# Fitting a nanobody to a site of mixed acidic and hydrophobic chemistry

A surface that mixes carboxylates with exposed hydrophobic side chains poses an awkward problem: a binder has to cover the greasy patches without leaving nearby polar groups cut off from water and unpaired. Here that surface belonged to a carboxypeptidase regulatory-like domain-containing protein from Myxococcota, and the binder was a 114-residue nanobody.

Target sequence (possibly one domain of the protein): MMTRWMLLILLAACGATPSPTTTPTPTPIPTQPGYLSADGTRVNAERVYVGDCAPAGSRGGCHEITLRPDGTYRNFLYDAAITGTYTIAGTTVTLTGDDPAMSEQLTLSPDGEKLGTLTLKHTAPE

Starting nanobody: DVQLQESGGGLVQAGGSLRLSCAASGSITSLIAVGWWRQAPGKEREFVARILKGRPPTLADSVKGRFTISIDSAENTLALQMNRLKPEDTAVYYCFAYRSNDYWGQGTQVTVSS

Here is the predicted structure of the unmutated complex.
């Protein structure tokens, strides 16, 4: 009958200083989602967000909001277009209408897939 | 969160008049756009009339001079006055509103008999 005994080694841990390693880091480039400009205020390519379409037989088709990399937008309300400029700050998109009475704010989902209740239209490049 | 309810539809003889009303659950004057669309059997839904906030009304060419769109801010309603009705005006009429979301009424039937 071979019995093996184990040696237990107790190591005393000294109180380590909680000082983190503080290597100076170059100013990082701001990190933005891949669909935003470097400063995060605009989209980096045209994006079309589509809402509900009117029932079959609608002349206007769907409600669409287009954001452009030049900072302009178009809000197509079935038969009418509202245009102006926009800016993005975090999850808030501010639409400043050419007519200020048309101005509004919408929520952009963190992944950029929703603008208000509208959903990003995906177009596969060929 | 804005609910729209149409009323005032019905059967009318050609040359007659009807007044449609649309009651809104929220302040109608705070909306960016309000209007009326219609759909005849077998046809696409078509624009009838619209008010953009702070702008004069716009009407479809087919109804100009016969229809009038207005807002009653005291009653919080959108109205469509339809005069000199024609059989071609027969359709389901829908109230429409926009502020951040689209809102549609359930529709009211207008039938113009010849």
């Amino acid at each position: 009958m071979m019995t093996r005994w184990m040696l237990l080694i107790l190591l005393a841990a000294c109180g380590a200083t909680p000082s983190p390693t503080t290597t100076p880091t170059p100013t990082p480039i701001p990190t933005q989602p891949g669909y935003l400009s470097a400063d995060g205020t605009r989209v980096n390519a045209e994006r079309v967000y589509v809402g509900d379409c009117a029932p079959a037989g609608s002349r206007g088709g769907c409600h669409e909001i287009t954001l452009r990399p030049d900072g302009t937008y178009r809000n197509f309300l079935y038969d009418a277009a509202i245009t102006g400029t926009y800016t993005i700050a975090g999850t808030t998109v501010t639409l400043t209408g050419d007519d200020p009475a048309m101005s509004e704010q919408l929520t952009l989902s963190p992944d950029g897939e929703k603008l208000g209740t509208l959903t990003l239209k995906h177009t596969a490049p060929e | 969160d804005v609910q729209l309810q149409e009323s005032g539809g019905g059967l009318v003889q050609a040359g007659g008049s009807l007044r449609l009303s649309c009651a809104a659950s929220g302040s109608i004057t705070s909306l960016i756009a309000v209007g009326w669309w219609r759909q005849a059997p077998g046809k696409e839904r078509e624009f009838v009339a619209r008010i953009l906030k702070g702008r004069p009304p716009t009407l479809a060419d087919s109804v100009k001079g016969r229809f009038t769109i207005s807002i009653d801010s005291a009653e919080n309603t959108l109205a469509l006055q339809m005069n000199r009705l024609k059989p071609e005006d027969t359709a389901v009429y829908y109230c429409f509103a926009y502020r951040s979301n689209d809102y549609w009424g359930q529709g009211t039937q207008v039938t113009v008999s010849s």

All structures were predicted, and every statement about binding was calculated from them, with nothing measured. Numbering runs sequentially along each chain rather than by an antibody scheme, and mutations are always in the binder.

At the start, the binder's CDR3 met target H63, N75, L77, Y78, E104 and T117. CDR1 touched target M102 and E104, CDR2 arginines paired with target D79 and D99, and the framework lay against target Y78, D79 and the loop around P55.

## 1. Y98W/S100F

The model estimated that Y98W/S100F diminished binding. In CDR3, tryptophan reached further, to target I65, L106 and L118, but lost the hydrogen bond to N75. Phenylalanine gave up serine's side-chain hydrogen bond to target E104. The binder also shifted, losing framework contacts with target D79. The added hydrophobic contact apparently did not compensate, though neither mutation could be blamed alone.

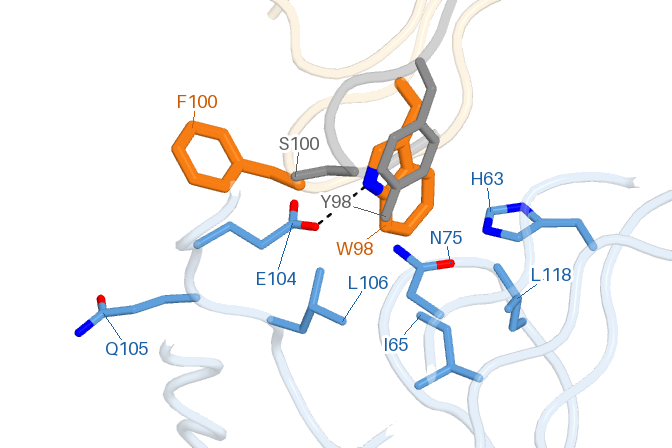
Y98W/S100F near target H63, N75 and E104, with old side chains gray, new ones orange and target residues blue. Throughout, dashed lines are the polar contacts of just the one model drawn; the description keeps to bonds found in a majority of the models.

## 2. S100K

Here's what S100K did to the starting binder: it raised predicted affinity. This CDR3 position kept its backbone hydrogen bond to target E104 and traded the serine hydroxyl's bond for packing against target L106. Lysine's long hydrocarbon stem probably helped. Its charge might also suit the acidic surroundings, but no salt bridge appeared. This became the best design so far.

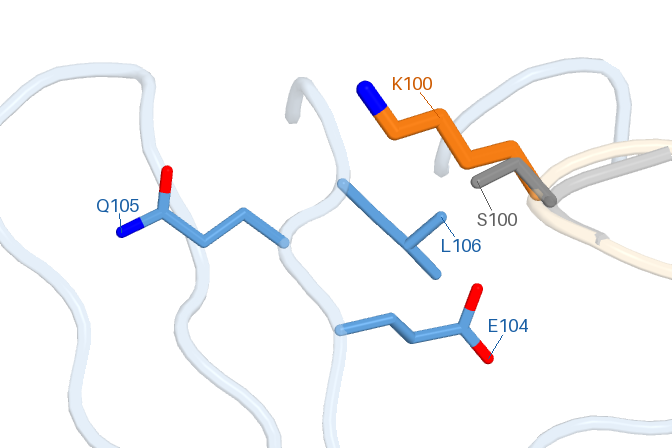
S100K beside target E104, Q105 and L106.

## 3. Y98R

The sequence containing Y98R was predicted to bind far more loosely than the best design so far. Tyrosine had rested against target H63, L77 and E104 while hydrogen bonding to N75 and E104. With arginine, the binder could not be placed reliably. A charge complementary to target E104 was apparently no substitute for the phenol ring.

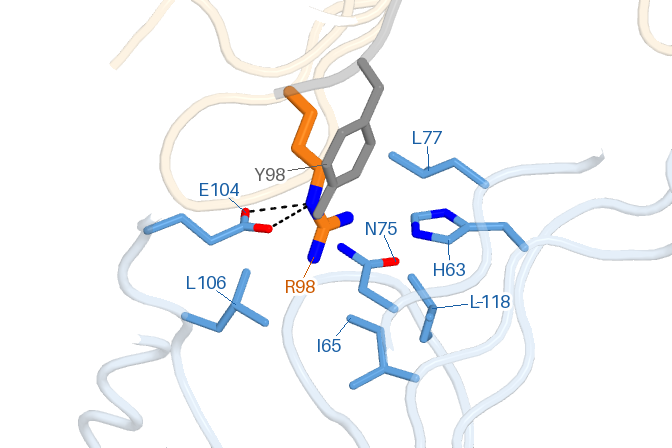
Y98R with target H63, N75, L77 and E104.

## 4. Y98V

Following Y98V, the modelled complex showed severely impaired binding. No trustworthy binding geometry emerged, so there were no new contacts to interpret. Valine is short, branched and nonpolar, and presumably could neither fill the space between target H63 and L77 nor replace tyrosine's hydrogen bonds.

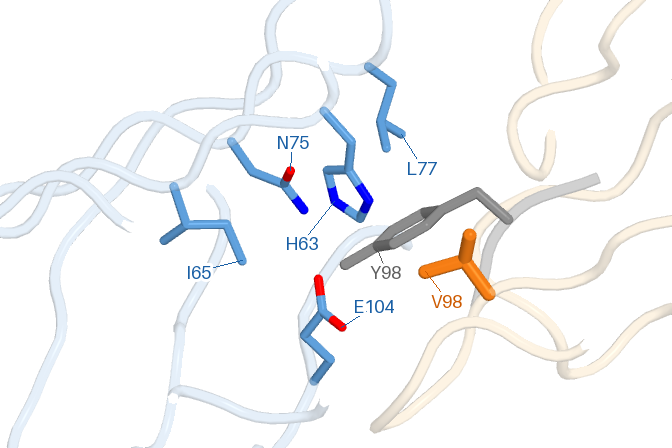
Y98V among target H63, N75, L77 and E104.

## 5. K100G

Once K100G was introduced, the predicted interaction weakened. Glycine preserved the backbone hydrogen bond to target E104 but had nothing to lay against L106, and binder W37 lost contact with target D79. This supported a role for the lysine side chain, although a floppier CDR3 may also have contributed. K100 stayed.

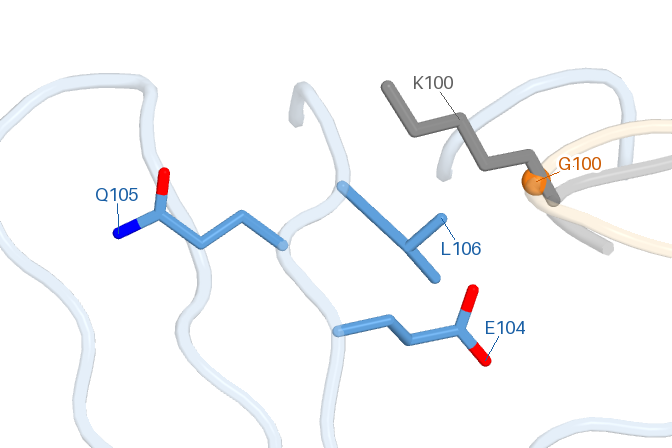
K100G alongside target E104, Q105 and L106.

## 6. D102H

With D102H, binding dropped sharply, per the model. The CDR3 aspartate had packed against and hydrogen bonded to target H63 and Y78. Histidine kept that packing and the H63 bond, added target L77, and lost the Y78 bond. Those modest changes hardly explained so large a drop; the position may favor a compact carboxylate.

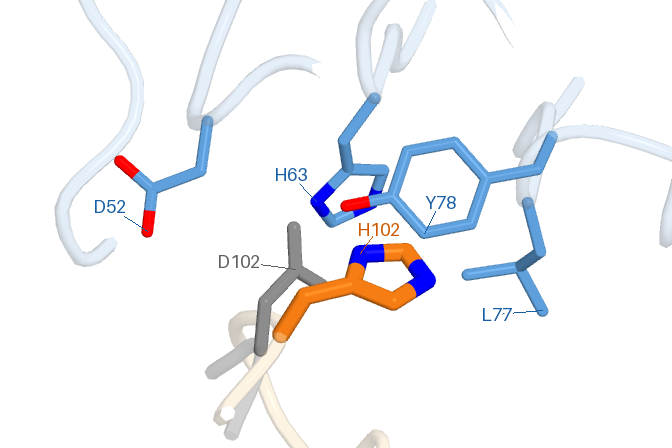
D102H near target D52, H63, L77 and Y78.

## 7. R50F

The model estimated that R50F reduced binding. In CDR2, arginine had formed a salt bridge with target D79 and touched A80. Phenylalanine retained the A80 contact and reached target L77, but the salt bridge disappeared and the binder shifted. Pairing with that acid seemed more valuable than extra hydrophobic contact.

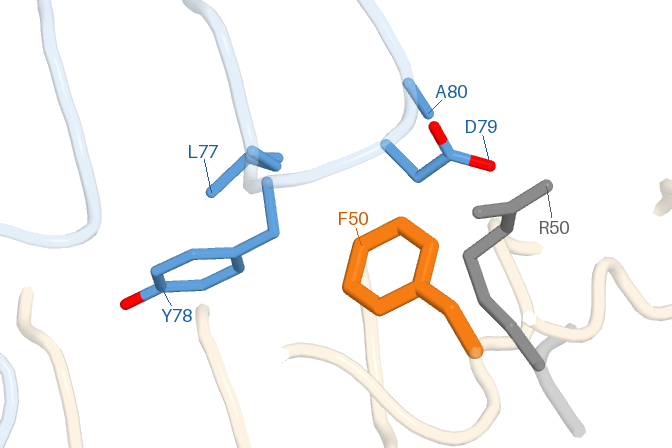
R50F beside target L77, Y78, D79 and A80.

## 8. Y98K/R99K

What Y98K/R99K did was lower predicted affinity drastically, leaving no dependable model of the complex. Binder R99 had only grazed target E104, whereas its CDR3 neighbor Y98 was closely engaged. Given the earlier single mutations, losing the tyrosine was the likelier cause, but R99K was not tested alone.

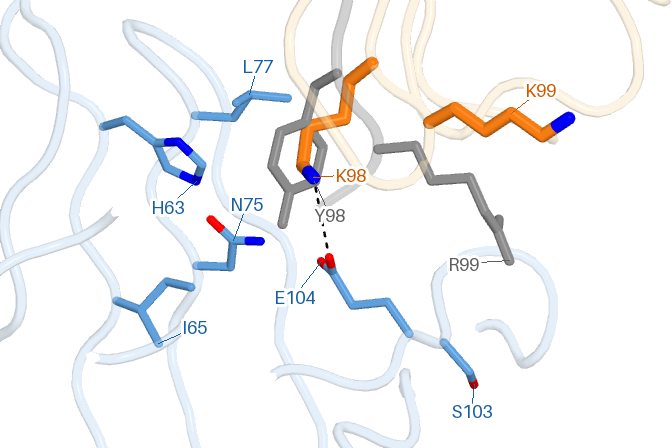
Y98K/R99K with target H63, N75, S103 and E104.

## 9. A33M

The sequence containing A33M bound more tightly in the prediction. Alanine in CDR1 had scarcely reached target L77, while methionine packed against it. A flexible, nonpolar side chain plausibly filled spare room beside the leucine without burying a strongly polar group. A33M joined S100K in the best design so far.

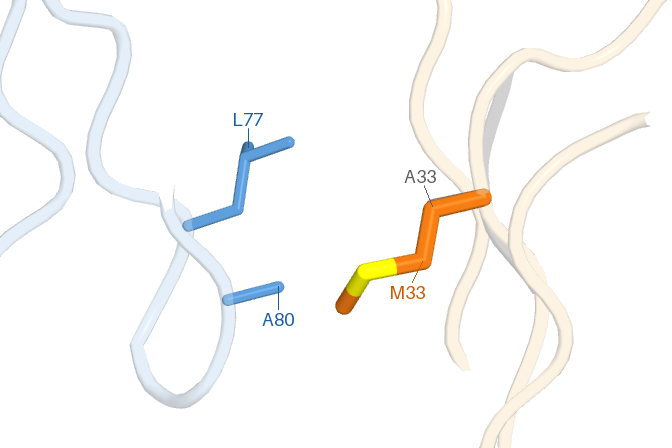
A33M next to target L77 and A80.

## 10. I32V/R55G

Following I32V/R55G, the complex showed impaired computed binding. In CDR1, the shorter valine still met target M102 but no longer reached E104. In CDR2, glycine removed the salt bridge to target D99 and made no lasting contact. Each mutation took something away, so either or both could have been responsible.

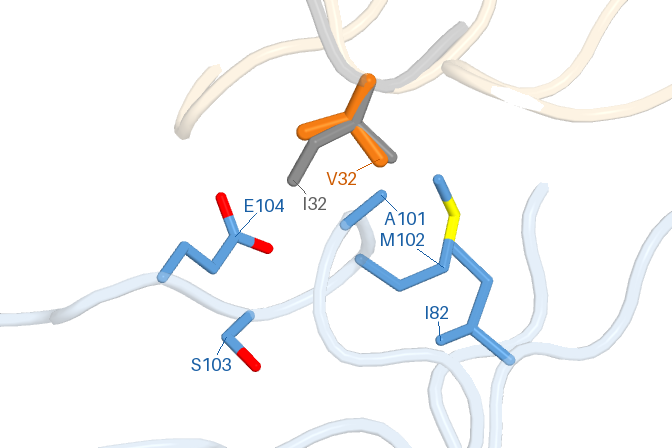
I32V near target I82, M102 and E104.

## 11. Y98N

Once Y98N was introduced, the modelled interaction weakened greatly. Asparagine retained only the contact with target L77, giving up H63 and the hydrogen bonds to N75 and E104. Binder I32 also parted from target E104, and binder R50 from target A80. Hydrogen-bonding ability without tyrosine's reach and flat surface appeared insufficient.

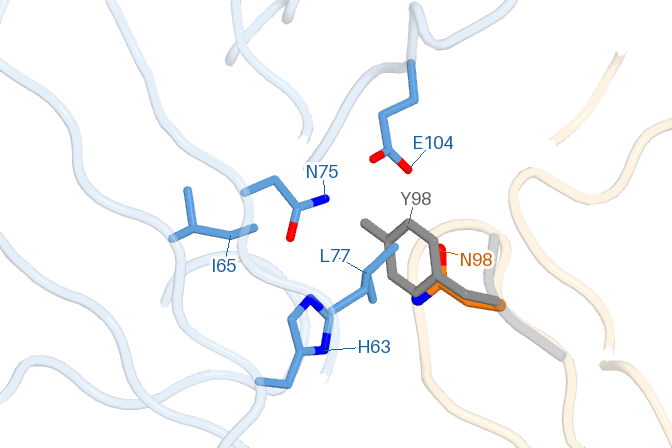
Y98N among target H63, N75, L77 and E104.

## 12. K100D

With K100D, predicted binding fell. Aspartate merely brushed the target strand from E104 to L106, losing the backbone hydrogen bond and the leucine packing. Binder L52 also lost contact with target M102. Since even glycine had kept that backbone bond, repulsion from target E104 was a reasonable explanation.

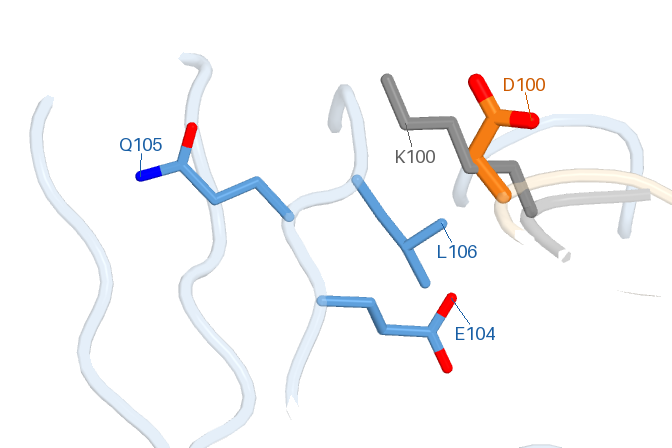
K100D beside target E104, Q105 and L106.

## 13. K53E/D102E

The model estimated that K53E/D102E greatly diminished binding. In CDR2, lysine's packing against target A101 faded to a glancing contact. Glutamate at 102 still hydrogen bonded to target H63 and Y78 but stopped packing against H63. Contacts with target R59 and M102 were lost elsewhere. The longer acid may have fitted poorly, or the added negative charge may have suited this acidic site badly; the variant did not separate them.

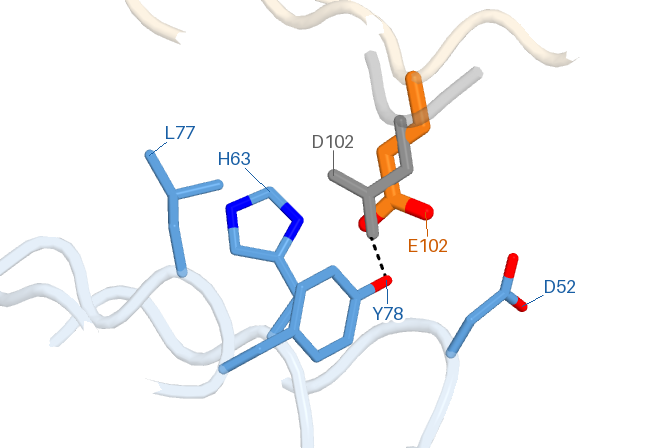
D102E with target D52, H63, L77 and Y78.

## 14. Y98R

Here's what Y98R did with A33M now present: it again lowered predicted affinity steeply. No reliable arrangement replaced the tyrosine's network around target H63, N75 and E104. Extra packing against target L77 from CDR1 evidently could not make up for that loss.

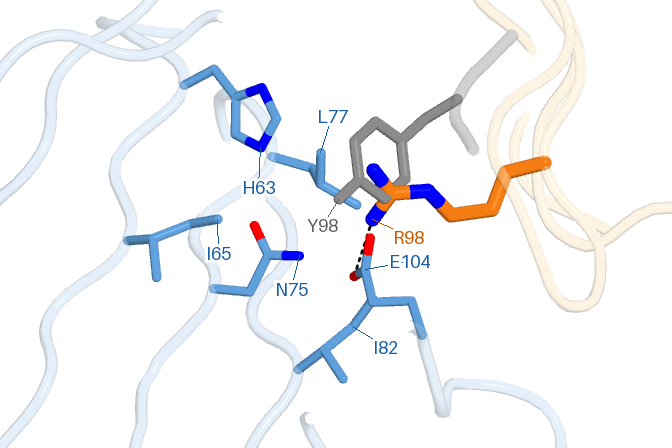
Y98R near target H63, N75, L77, I82 and E104.

## 15. L31M/F96Y

The sequence containing L31M/F96Y was predicted to bind more tightly. CDR1 position 31 had no persistent target contact before or after, and either ring at CDR3 position 96 lay against target Y78. Binder W104 gained contact with target P55, while binder D102 lost its hydrogen bond to target Y78. These contacts did not clearly explain the gain, and neither mutation could take sole credit. Both were carried forward with A33M and S100K.

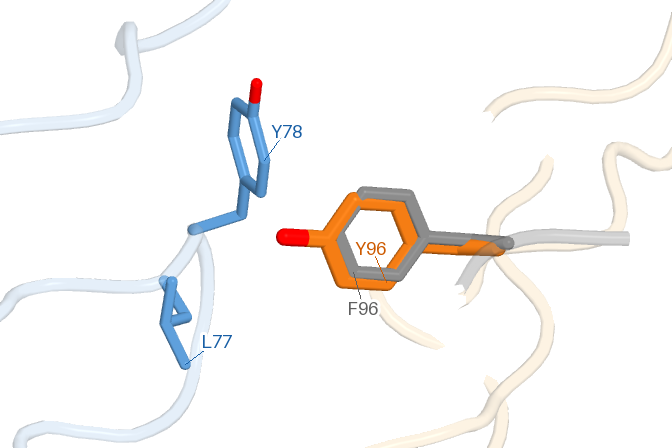
F96Y beside target L77 and Y78.

## 16. L52M

Following L52M, the complex showed essentially unchanged predicted binding. Methionine in CDR2 maintained leucine's contact with target M102 and also reached I82. Either hydrophobic side chain seemed acceptable, perhaps because the cost of ordering methionine offset its extra reach. The best design so far kept L52.

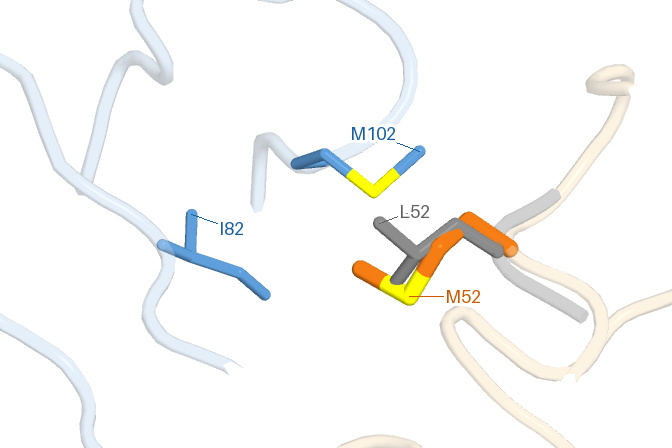
L52M with target I82 and M102.

## 17. D102Y

Once D102Y was introduced, the computed interaction weakened drastically. Tyrosine lay against target L77 and Y78, abandoning aspartate's hydrogen bond and packing with H63. Binder Y96 also lost its contact with target Y78, suggesting that the rings competed for space. New hydrogen bonds elsewhere, to target G57, D79 and T117, did not compensate.

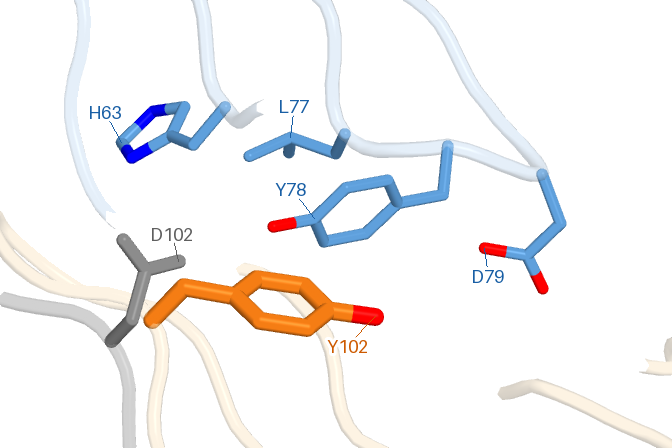
D102Y among target H63, L77, Y78 and D79.

## 18. R55L

With R55L, binding dropped, per the model. By this stage the CDR2 arginine only skimmed target D99, and leucine likewise skimmed D99 and M102. Binder Q39 gained contact with target A56. The contacts offered little explanation, although longer-range attraction between arginine and the target's acids may have mattered.

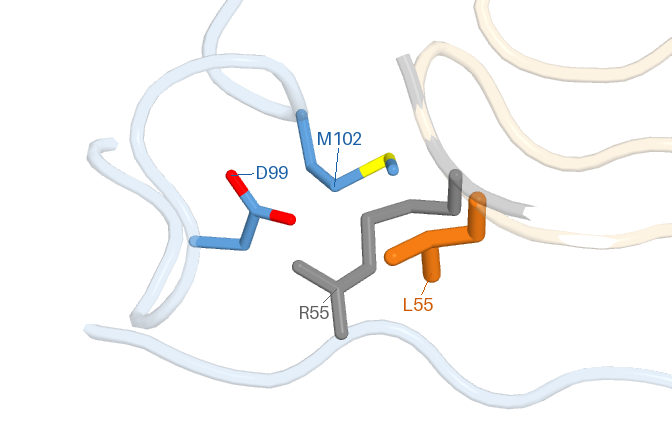
R55L near target D99 and M102.

## 19. M33Y/K53F

The model estimated that M33Y/K53F diminished binding. Tyrosine in CDR1 kept methionine's contact with target L77, added D79 and A80, and hydrogen bonded to D79. Phenylalanine in CDR2 settled against target A101, which lysine by then hardly reached. The added contacts did not explain the loss. Crowding around target D79 or removing a positive charge were possible causes, but neither mutation was isolated.

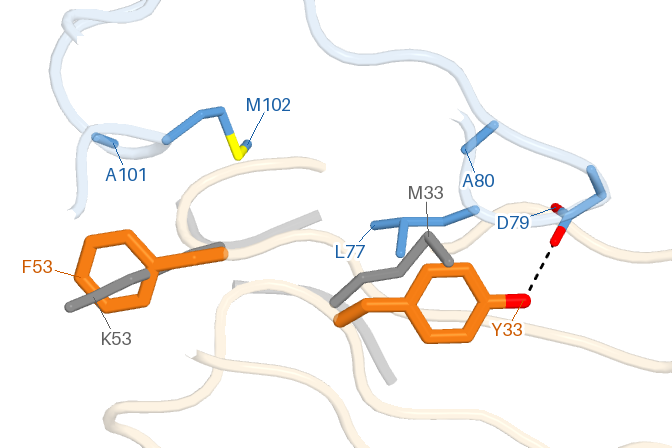
M33Y/K53F with target L77, D79, A80 and A101.

## What this target wants from a binder

The best design overall was variant 15, carrying L31M/A33M/F96Y/S100K. It had a confidently modelled interface and was predicted to bind far better than the start.

Final sequence: DVQLQESGGGLVQAGGSLRLSCAASGSITSMIMVGWWRQAPGKEREFVARILKGRPPTLADSVKGRFTISIDSAENTLALQMNRLKPEDTAVYYCYAYRKNDYWGQGTQVTVSS

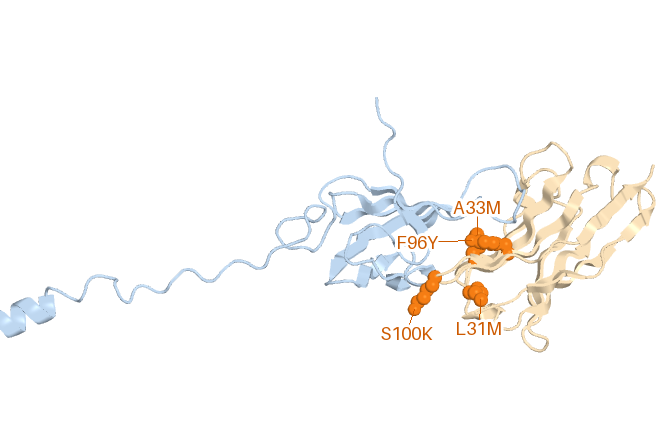
The whole final complex, with the target pale blue, the binder pale orange and the side chains of L31M/A33M/F96Y/S100K as orange spheres.

The predictions favored a CDR3 anchored by Y98 and D102. Tyrosine combined ring packing against target H63 and L77 with hydrogen bonds to N75 and E104, while the short aspartate engaged target H63. Every variant replacing either fared worse, usually by a wide margin.

Around those anchors, the predictions favored long, flexible side chains beside the target's leucines: binder M33 against target L77, and binder K100 against target L106. They also favored keeping binder R50 paired with target D79, and retaining R55. Position 52 accepted leucine or methionine, and M31 and Y96 were supported only as a pair. Framework W37, R45, F47 and W104 covered target Y78, D79 and the nearby loop, but were never varied.

The changes to avoid, by these predictions, were an acid or glycine at 100, a larger residue at 102, and hydrophobic replacements for the CDR2 arginines. Additional contacts alone were a poor guide to predicted binding, especially when they displaced an existing polar pairing.